Mutations in a minibinder designed against the Mrr restriction system protein

The target is the Mrr restriction system protein from Gammaproteobacteria, possibly a single domain of it.

Target sequence: MLPLLKFSADGKEHTMQEAREGLAEIMGLTQEDLEERLPSGRQSTFANRVAWAKVYLTQAGVLESPKRGKFHISDRGRKVLTEGPDRNTATLTTTIVY

Starting binder sequence: SAEERMAIFMRTMERYNRILDELPGLEDDEVHAGIIEVLFLPGDEREAREILREPGAKNVDETVERLAELRREYEREMRALQ

Here is the predicted structure of the unmutated complex.
Amino acid sequence: MLPLLKFSADGKEHTMQEAREGLAEIMGLTQEDLEERLPSGRQSTFANRVAWAKVYLTQAGVLESPKRGKFHISDRGRKVLTEGPDRNTATLTTTIVY
Amino acid sequence: SAEERMAIFMRTMERYNRILDELPGLEDDEVHAGIIEVLFLPGDEREAREILREPGAKNVDETVERLAELRREYEREMRALQ
């Protein structure tokens, strides 16, 4: 199950900072993992991956994001957590999620 | 197919990341997340310019236009898979 979607399972609104902190804990990331950067050295690899995961999940309809930088799980997202991905969400378990 | 949709998303993501990664003076993860969100979800180019100008990023207008064009290409490719 996609870690960002699972992090959202409490149904509450979360910020992007909360998502990064929560996923680092859930995935057991080390300090070395958190310090990894994209080639320029300007962007955190992990922070970048979380931002794109949020975009992907929002486009898939499993997250809702009424305000920039904040989100909560949708009804479809809750269904994916309980019943597993369907054809439109099968890729949620792929490499997008760090 | 789901594989084709994922491939298009991943290519678009990589292009976005390269453009943002090349901007000097833009090192704030919240700014990067904000730009990705604003332009890739129902986007507002004016808001994207404001987000980039606040920390002093350079080439803001050119950058926003390039990212918006990538979003339009992404939408065309996804629509073609219907």
């Amino acid at each position: 199950m996609l870690p960002l979607l699972k992090f959202s399972a409490d149904g509450k609104e979360h910020t992007m900072q909360e998502a990064r902190e929560g996923l680092a804990e859930i995935m057991g990331l080390t300090q070395e993992d958190l310090e990894e950067r994209l080639p320029s050295g300007r962007q955190s690899t992990f922070a970048n991956r979380v931002a794109w995961a949020k975009v992907y999940l929002t486009q898939a309809g499993v997250l809702e994001s009424p305000k920039r930088g904040k989100f909560h799980i949708s009804d479809r997202g809750r269904k994916v957590l309980t019943e597993g991905p369907d054809r439109n969400t099968a890729t949620l378990t792929t490499t997008i999620v760090y | 197919s789901a594989e084709e949709r994922m491939a298009i998303f991943m290519r678009t993501m990589e292009r976005y990341n390269r453009i943002l990664d090349e901007l000097p003076g833009l090192e704030d993860d919240e700014v990067h997340a904000g730009i990705i969100e604003v332009l890739f979800l129902p986007g507002d180019e004016r808001e994207a310019r404001e987000i980039l100008r606040e920390p002093g990023a350079k080439n803001v207008d050119e950058t926003v236009e390039r990212l918006a064009e990538l979003r339009r290409e992404y939408e065309r490719e996804m629509r073609a898979l219907q």

All structures and binding outcomes described here are computed rather than measured.

(1) G34P/I51V appears inconsequential for predicted binding. Binder position 34 only grazes target Arg68 as either glycine or proline. Shortening binder Ile51 to valine largely removes its packing against the same arginine, which suggests that this contact is dispensable. The starting design remains the incumbent, the best design so far and the parent of the next mutant.

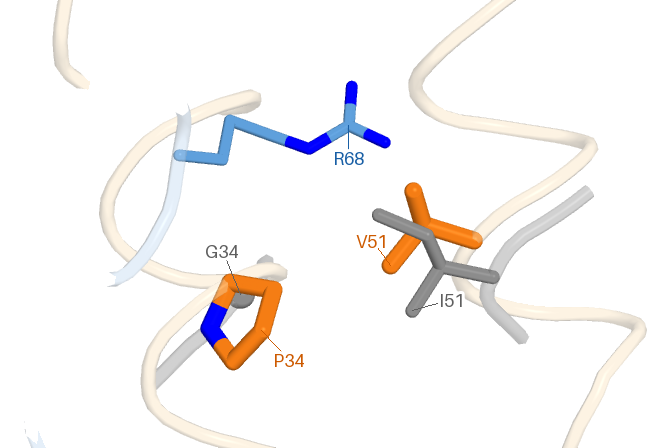
G34P and I51V near target Arg68, with old side chains in gray, new ones in orange and the target in blue. In every panel, a dashed line is a polar contact in that particular model; only those that persist from model to model count as bonds in the text.

(2) For H32W/I36R, predicted binding deteriorates relative to the incumbent. Binder Trp32 keeps the histidine's contact with target Gln43 and adds target Arg42, while binder Arg36 replaces isoleucine against target Trp52. Binder Asp21 and Glu37 each lose a hydrogen bond. Added bulk or a partly buried charge may disturb the fit, but neither mutation is tested alone. Both are discarded.

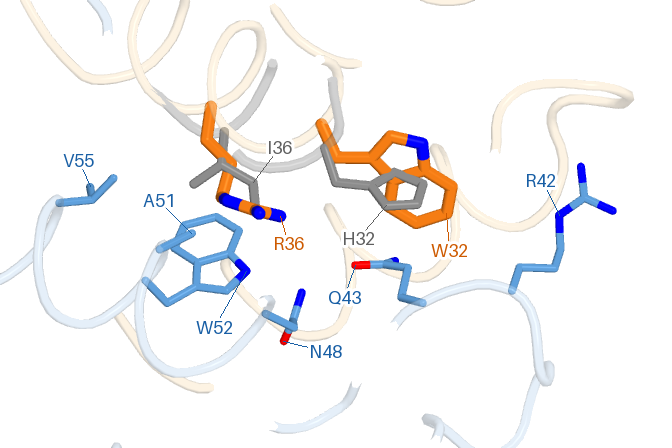
H32W and I36R with target Arg42, Gln43, Asn48 and Trp52.

(3) The computed verdict on D29E/F40A is neutral. Binder Glu29 trades the aspartate's hydrogen bond to the target Ser44 backbone for a salt bridge with target Arg20. Without the ring, binder Ala40 still touches target Trp52 and Val55, and its backbone hydrogen-bonds to target Gln59. Gains and losses may cancel, and the incumbent stands.

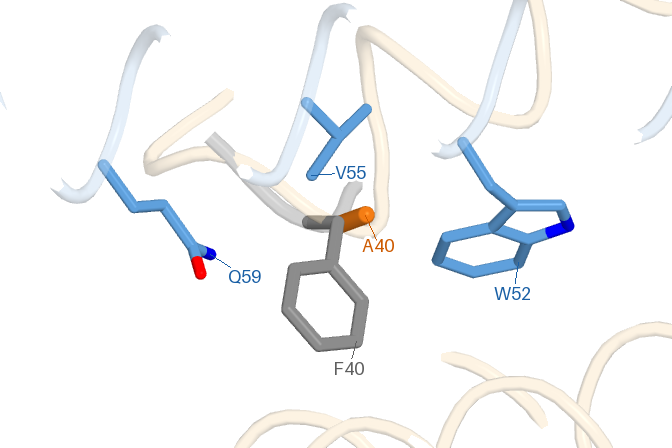
F40A beside target Trp52, Val55 and Gln59.

(4) E22F/I36T seems to make little difference to modelled binding. Binder Phe22 rests on target Pro39 and Ser40, whereas the glutamate scarcely reached the target, and binder Thr36 preserves the contact with target Trp52. The loss of backbone hydrogen bonds from binder Asp21 and Leu23 to target Arg42 may offset the new packing. Neither mutation is kept.

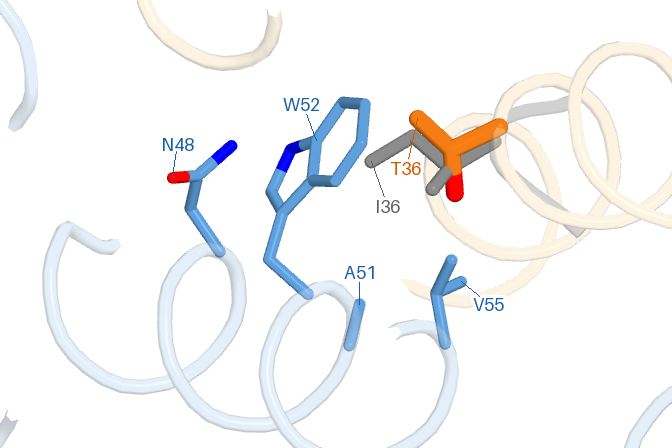
I36T among target Asn48, Ala51, Trp52 and Val55.

(5) With F9H/E27I, binding is predicted to weaken. Binder Phe9 lies against target Trp52, Tyr56 and Ile96; histidine retains the aromatic neighbours but loses Ile96, as does binder Met10. Binder Ile27 gives up most of the glutamate's contact with target Arg42. A more polar ring plausibly suits the hydrophobic patch less well, although either mutation could be responsible. The incumbent is retained.

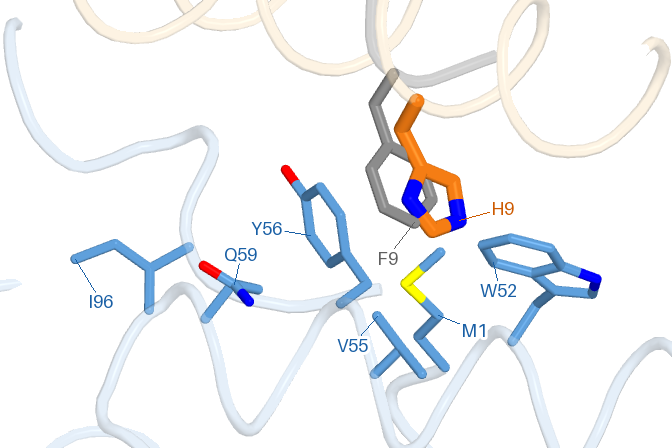
F9H facing target Trp52, Val55, Tyr56 and Ile96.

(6) E37V/I51F registers as a predicted loss and is dropped. Binder Glu37 forms a salt bridge with target Lys54, hydrogen-bonds to target Ser65 and the Gly69 backbone, and leans on target Arg68. Valine offers only packing against Lys54. Binder Phe51, like isoleucine, contacts target Arg68. The cost may come from the missing polar contacts, the larger ring, or both.

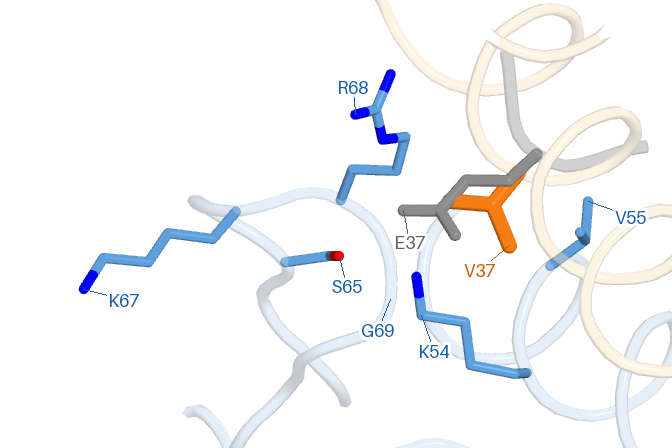
E37V with target Lys54, Ser65, Arg68 and Gly69.

(7) Y16W/D61E appears neutral for computed binding and is not adopted. Binder position 16 meets target Trp52 as either tyrosine or tryptophan, so the larger ring finds no new partner. Binder position 61, in helix 4, makes no lasting target contact with either acidic side chain.

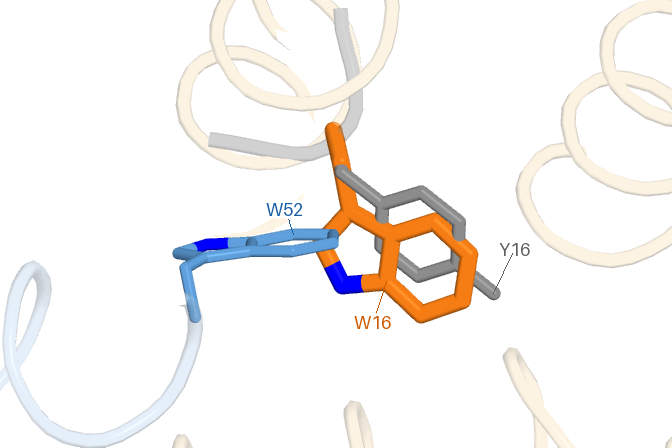
Y16W next to target Trp52.

(8) For L23K/E37L, expected binding stays about the same, and the incumbent holds. Binder position 23 loses its backbone hydrogen bond to target Arg42, and binder Leu37 replaces the glutamate's polar network with packing on target Lys54. That network is evidently not indispensable. New contacts may compensate: binder Asp29 pairs with target Arg20, and binder His32 hydrogen-bonds to target Gln43 and Asn48.

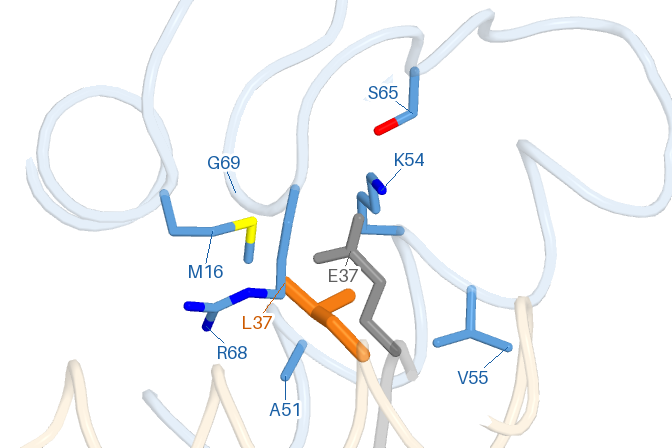
E37L with target Lys54, Ser65, Arg68 and Gly69.

(9) The verdict on D21W/E37T is a large predicted loss, and the mutant is rejected. It cannot be placed reliably on the target, so its contacts are unknown. Removing both the hydrogen bonds from the binder Asp21 side chain to target Ser40 and the binder Glu37 network may release two separate anchors at once.

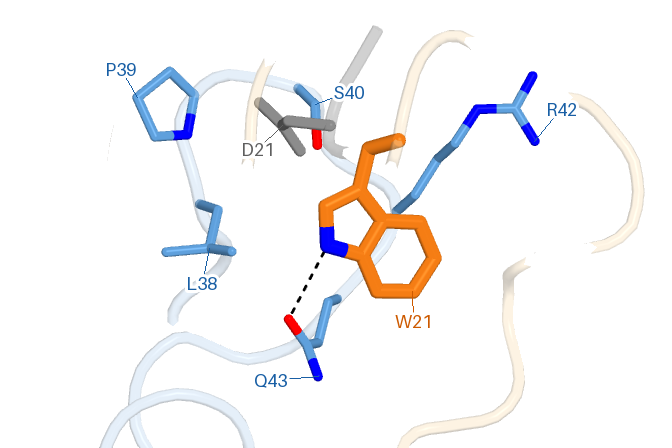
D21W at the target loop containing Leu38, Ser40 and Arg42.

(10) D21E/A33E looks immaterial to predicted binding and is not retained. Binder Glu21 preserves the aspartate's hydrogen bonding to the side chain and backbone of target Ser40. Binder Glu33, unlike alanine, reaches target Met16 and Arg20. Its salt bridge to Arg20 coincides with the loss of the one from binder Glu30, perhaps leaving no net benefit.

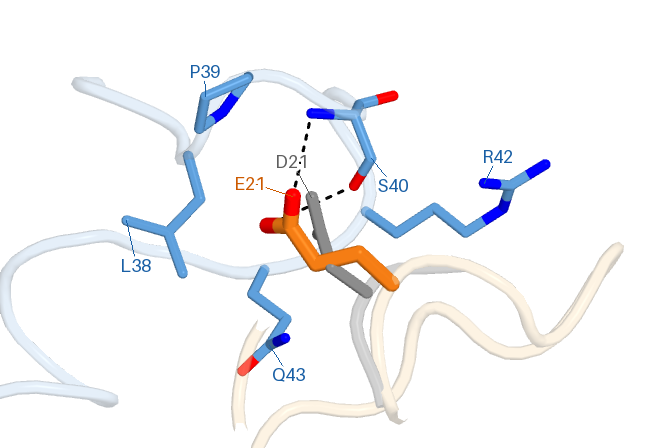
D21E beside target Leu38, Ser40 and Arg42.

(11) With L20V/F40A, modelled binding is essentially unchanged, and the incumbent stays. Binder position 20 only brushes target Gln43 before and after. Binder Ala40 keeps target Val55 but loses Trp52 and Gln59. A second neutral mutant containing F40A suggests that the phenyl ring contributes less than its contacts imply.

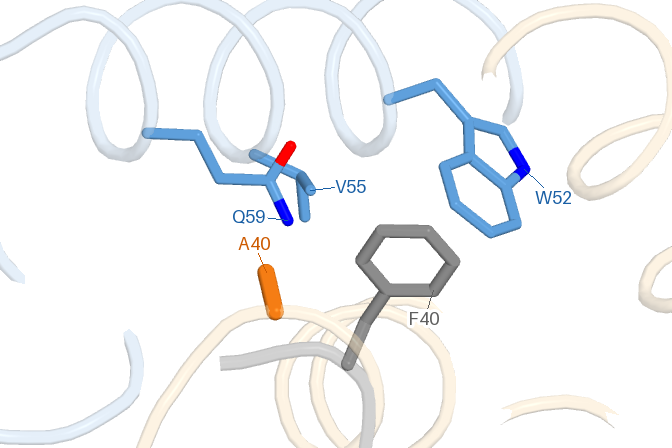
F40A opposite target Trp52, Val55 and Gln59.

(12) Y16F/P42R comes out as a predicted gain and becomes the incumbent. Binder Phe16 stays against target Trp52 without the tyrosine hydroxyl. Binder Pro42 has no persistent target contact, whereas its arginine replacement hydrogen-bonds to the side chain and backbone of target Ser65, despite the nearby positive charge of target Lys54. These bonds are a plausible source of the gain, though the mutations are not separated.

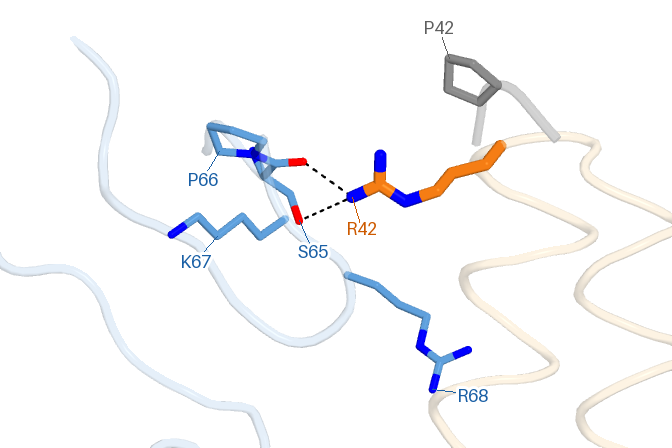
P42R alongside target Ser65, Pro66, Lys67 and Arg68.

(13) D21I/H32D appears detrimental to predicted binding and is set aside. Binder Ile21 touches target Pro39 and Ser40 but makes none of the aspartate's hydrogen bonds. Binder Asp32 keeps target Gln43 while losing the histidine's packing on target Asn48. Either loss could explain the decline.

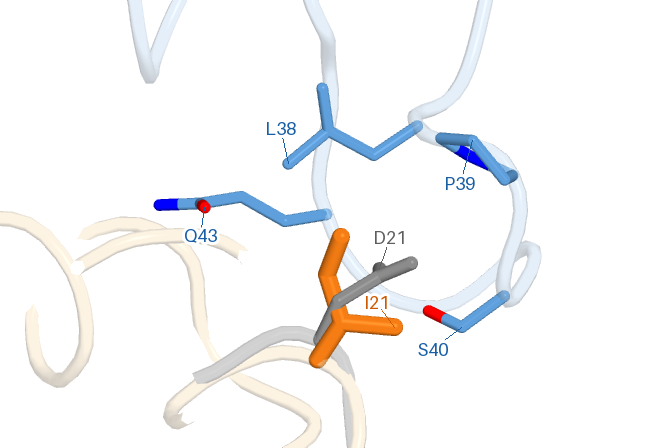
D21I near target Leu38, Pro39, Ser40 and Gln43.

(14) For F16I/L41E, computed binding improves on the incumbent, and both mutations are carried forward. Binder Ile16 still meets target Trp52, so that contact needs no aromatic ring. Binder Glu41 maintains the leucine's packing on target Val55 and Thr58 and adds a salt bridge with target Lys54. The acid may also ease repulsion between that lysine and binder Arg42, although its own share of the improvement is unknown.

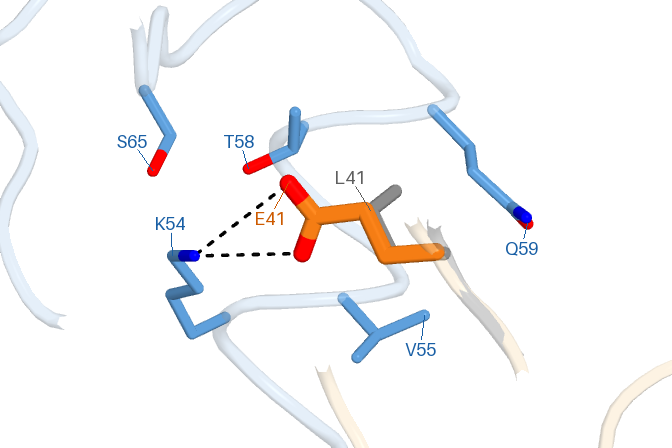
L41E with target Lys54, Val55 and Thr58.

(15) The prediction for A2E/P24G is neutral, leaving the incumbent in place. Binder Glu2 settles against target Thr91, which alanine only skims. In the binder loop, Gly24 grazes target Arg42 where proline has no stable contact. Both sites seem peripheral.

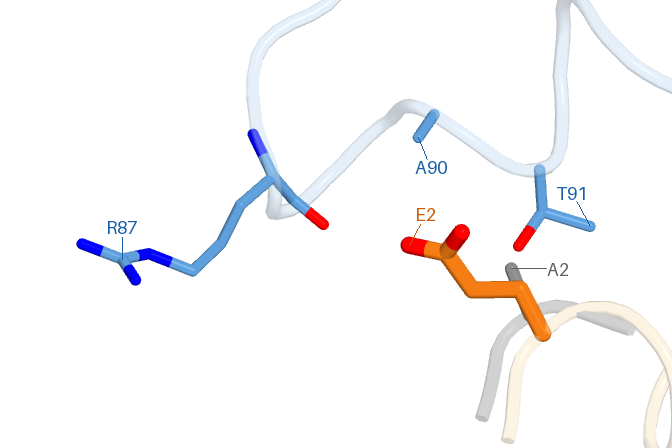
A2E near target Arg87, Ala90 and Thr91.

(16) H32I/P55I appears beneficial to predicted binding and is adopted. Binder Ile32 gives up the histidine's hydrogen bonds to target Gln43 and Asn48 but still packs against both and adds target Ala47. Nearby, binder Asp21, Glu22 and Leu26 gain contacts with the target loop, suggesting a closer fit. Binder position 55 has no steady target contact either way, but replacing its proline could stabilize helix 3.

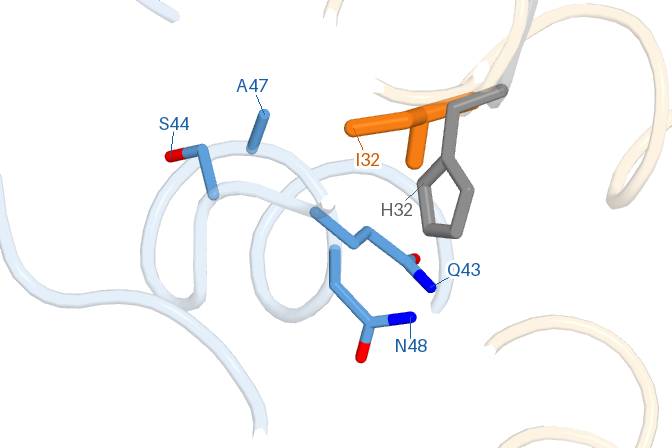
H32I among target Gln43, Ser44, Ala47 and Asn48.

The best design overall carries Y16I/H32I/L41E/P42R/P55I. It is predicted to bind far better than the starting design, and its interface is modelled with confidence.

Final binder sequence: SAEERMAIFMRTMERINRILDELPGLEDDEVIAGIIEVLFERGDEREAREILREIGAKNVDETVERLAELRREYEREMRALQ

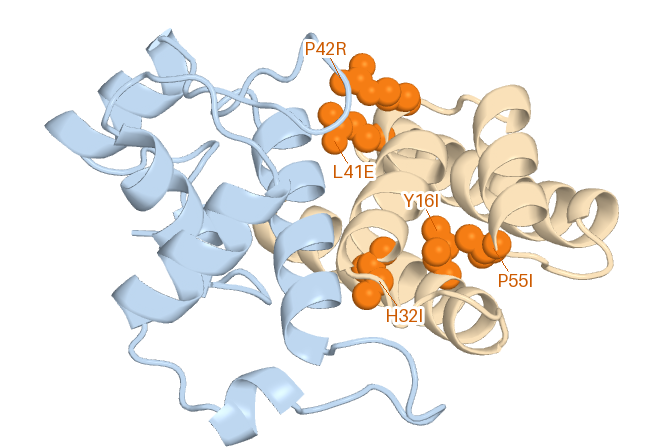
The final complex, with the target in pale blue, the binder in pale orange and side chains that differ from the start as orange spheres.

The predictions favor hydrophobic cover for target Trp52, Val55, Tyr56 and Ile96, supplied by binder Met6, Phe9, Met10, Met13, Ile16, Ile36 and Phe40. Binder position 16 accepts aromatic or aliphatic side chains, 36 tolerates threonine and 40 tolerates alanine. On one flank, they favor an acid at binder position 21 to hydrogen-bond with target Ser40, and isoleucine at 32 against target Gln43, Ala47 and Asn48. On the other, they favor binder Glu41 beside target Lys54 and binder Arg42 reaching target Ser65. Further salt bridges join binder Asp29 and Glu30 to target Arg20, binder Glu37 to target Lys54, and binder Glu47 to target Arg68.

Because every mutation was made in a pair, the warnings are provisional. The predictions disfavor mutants with histidine at binder position 9, hydrophobic residues at 21, tryptophan or aspartate at 32, or arginine at 36, and no mutant lacking binder Glu37 improves on its parent.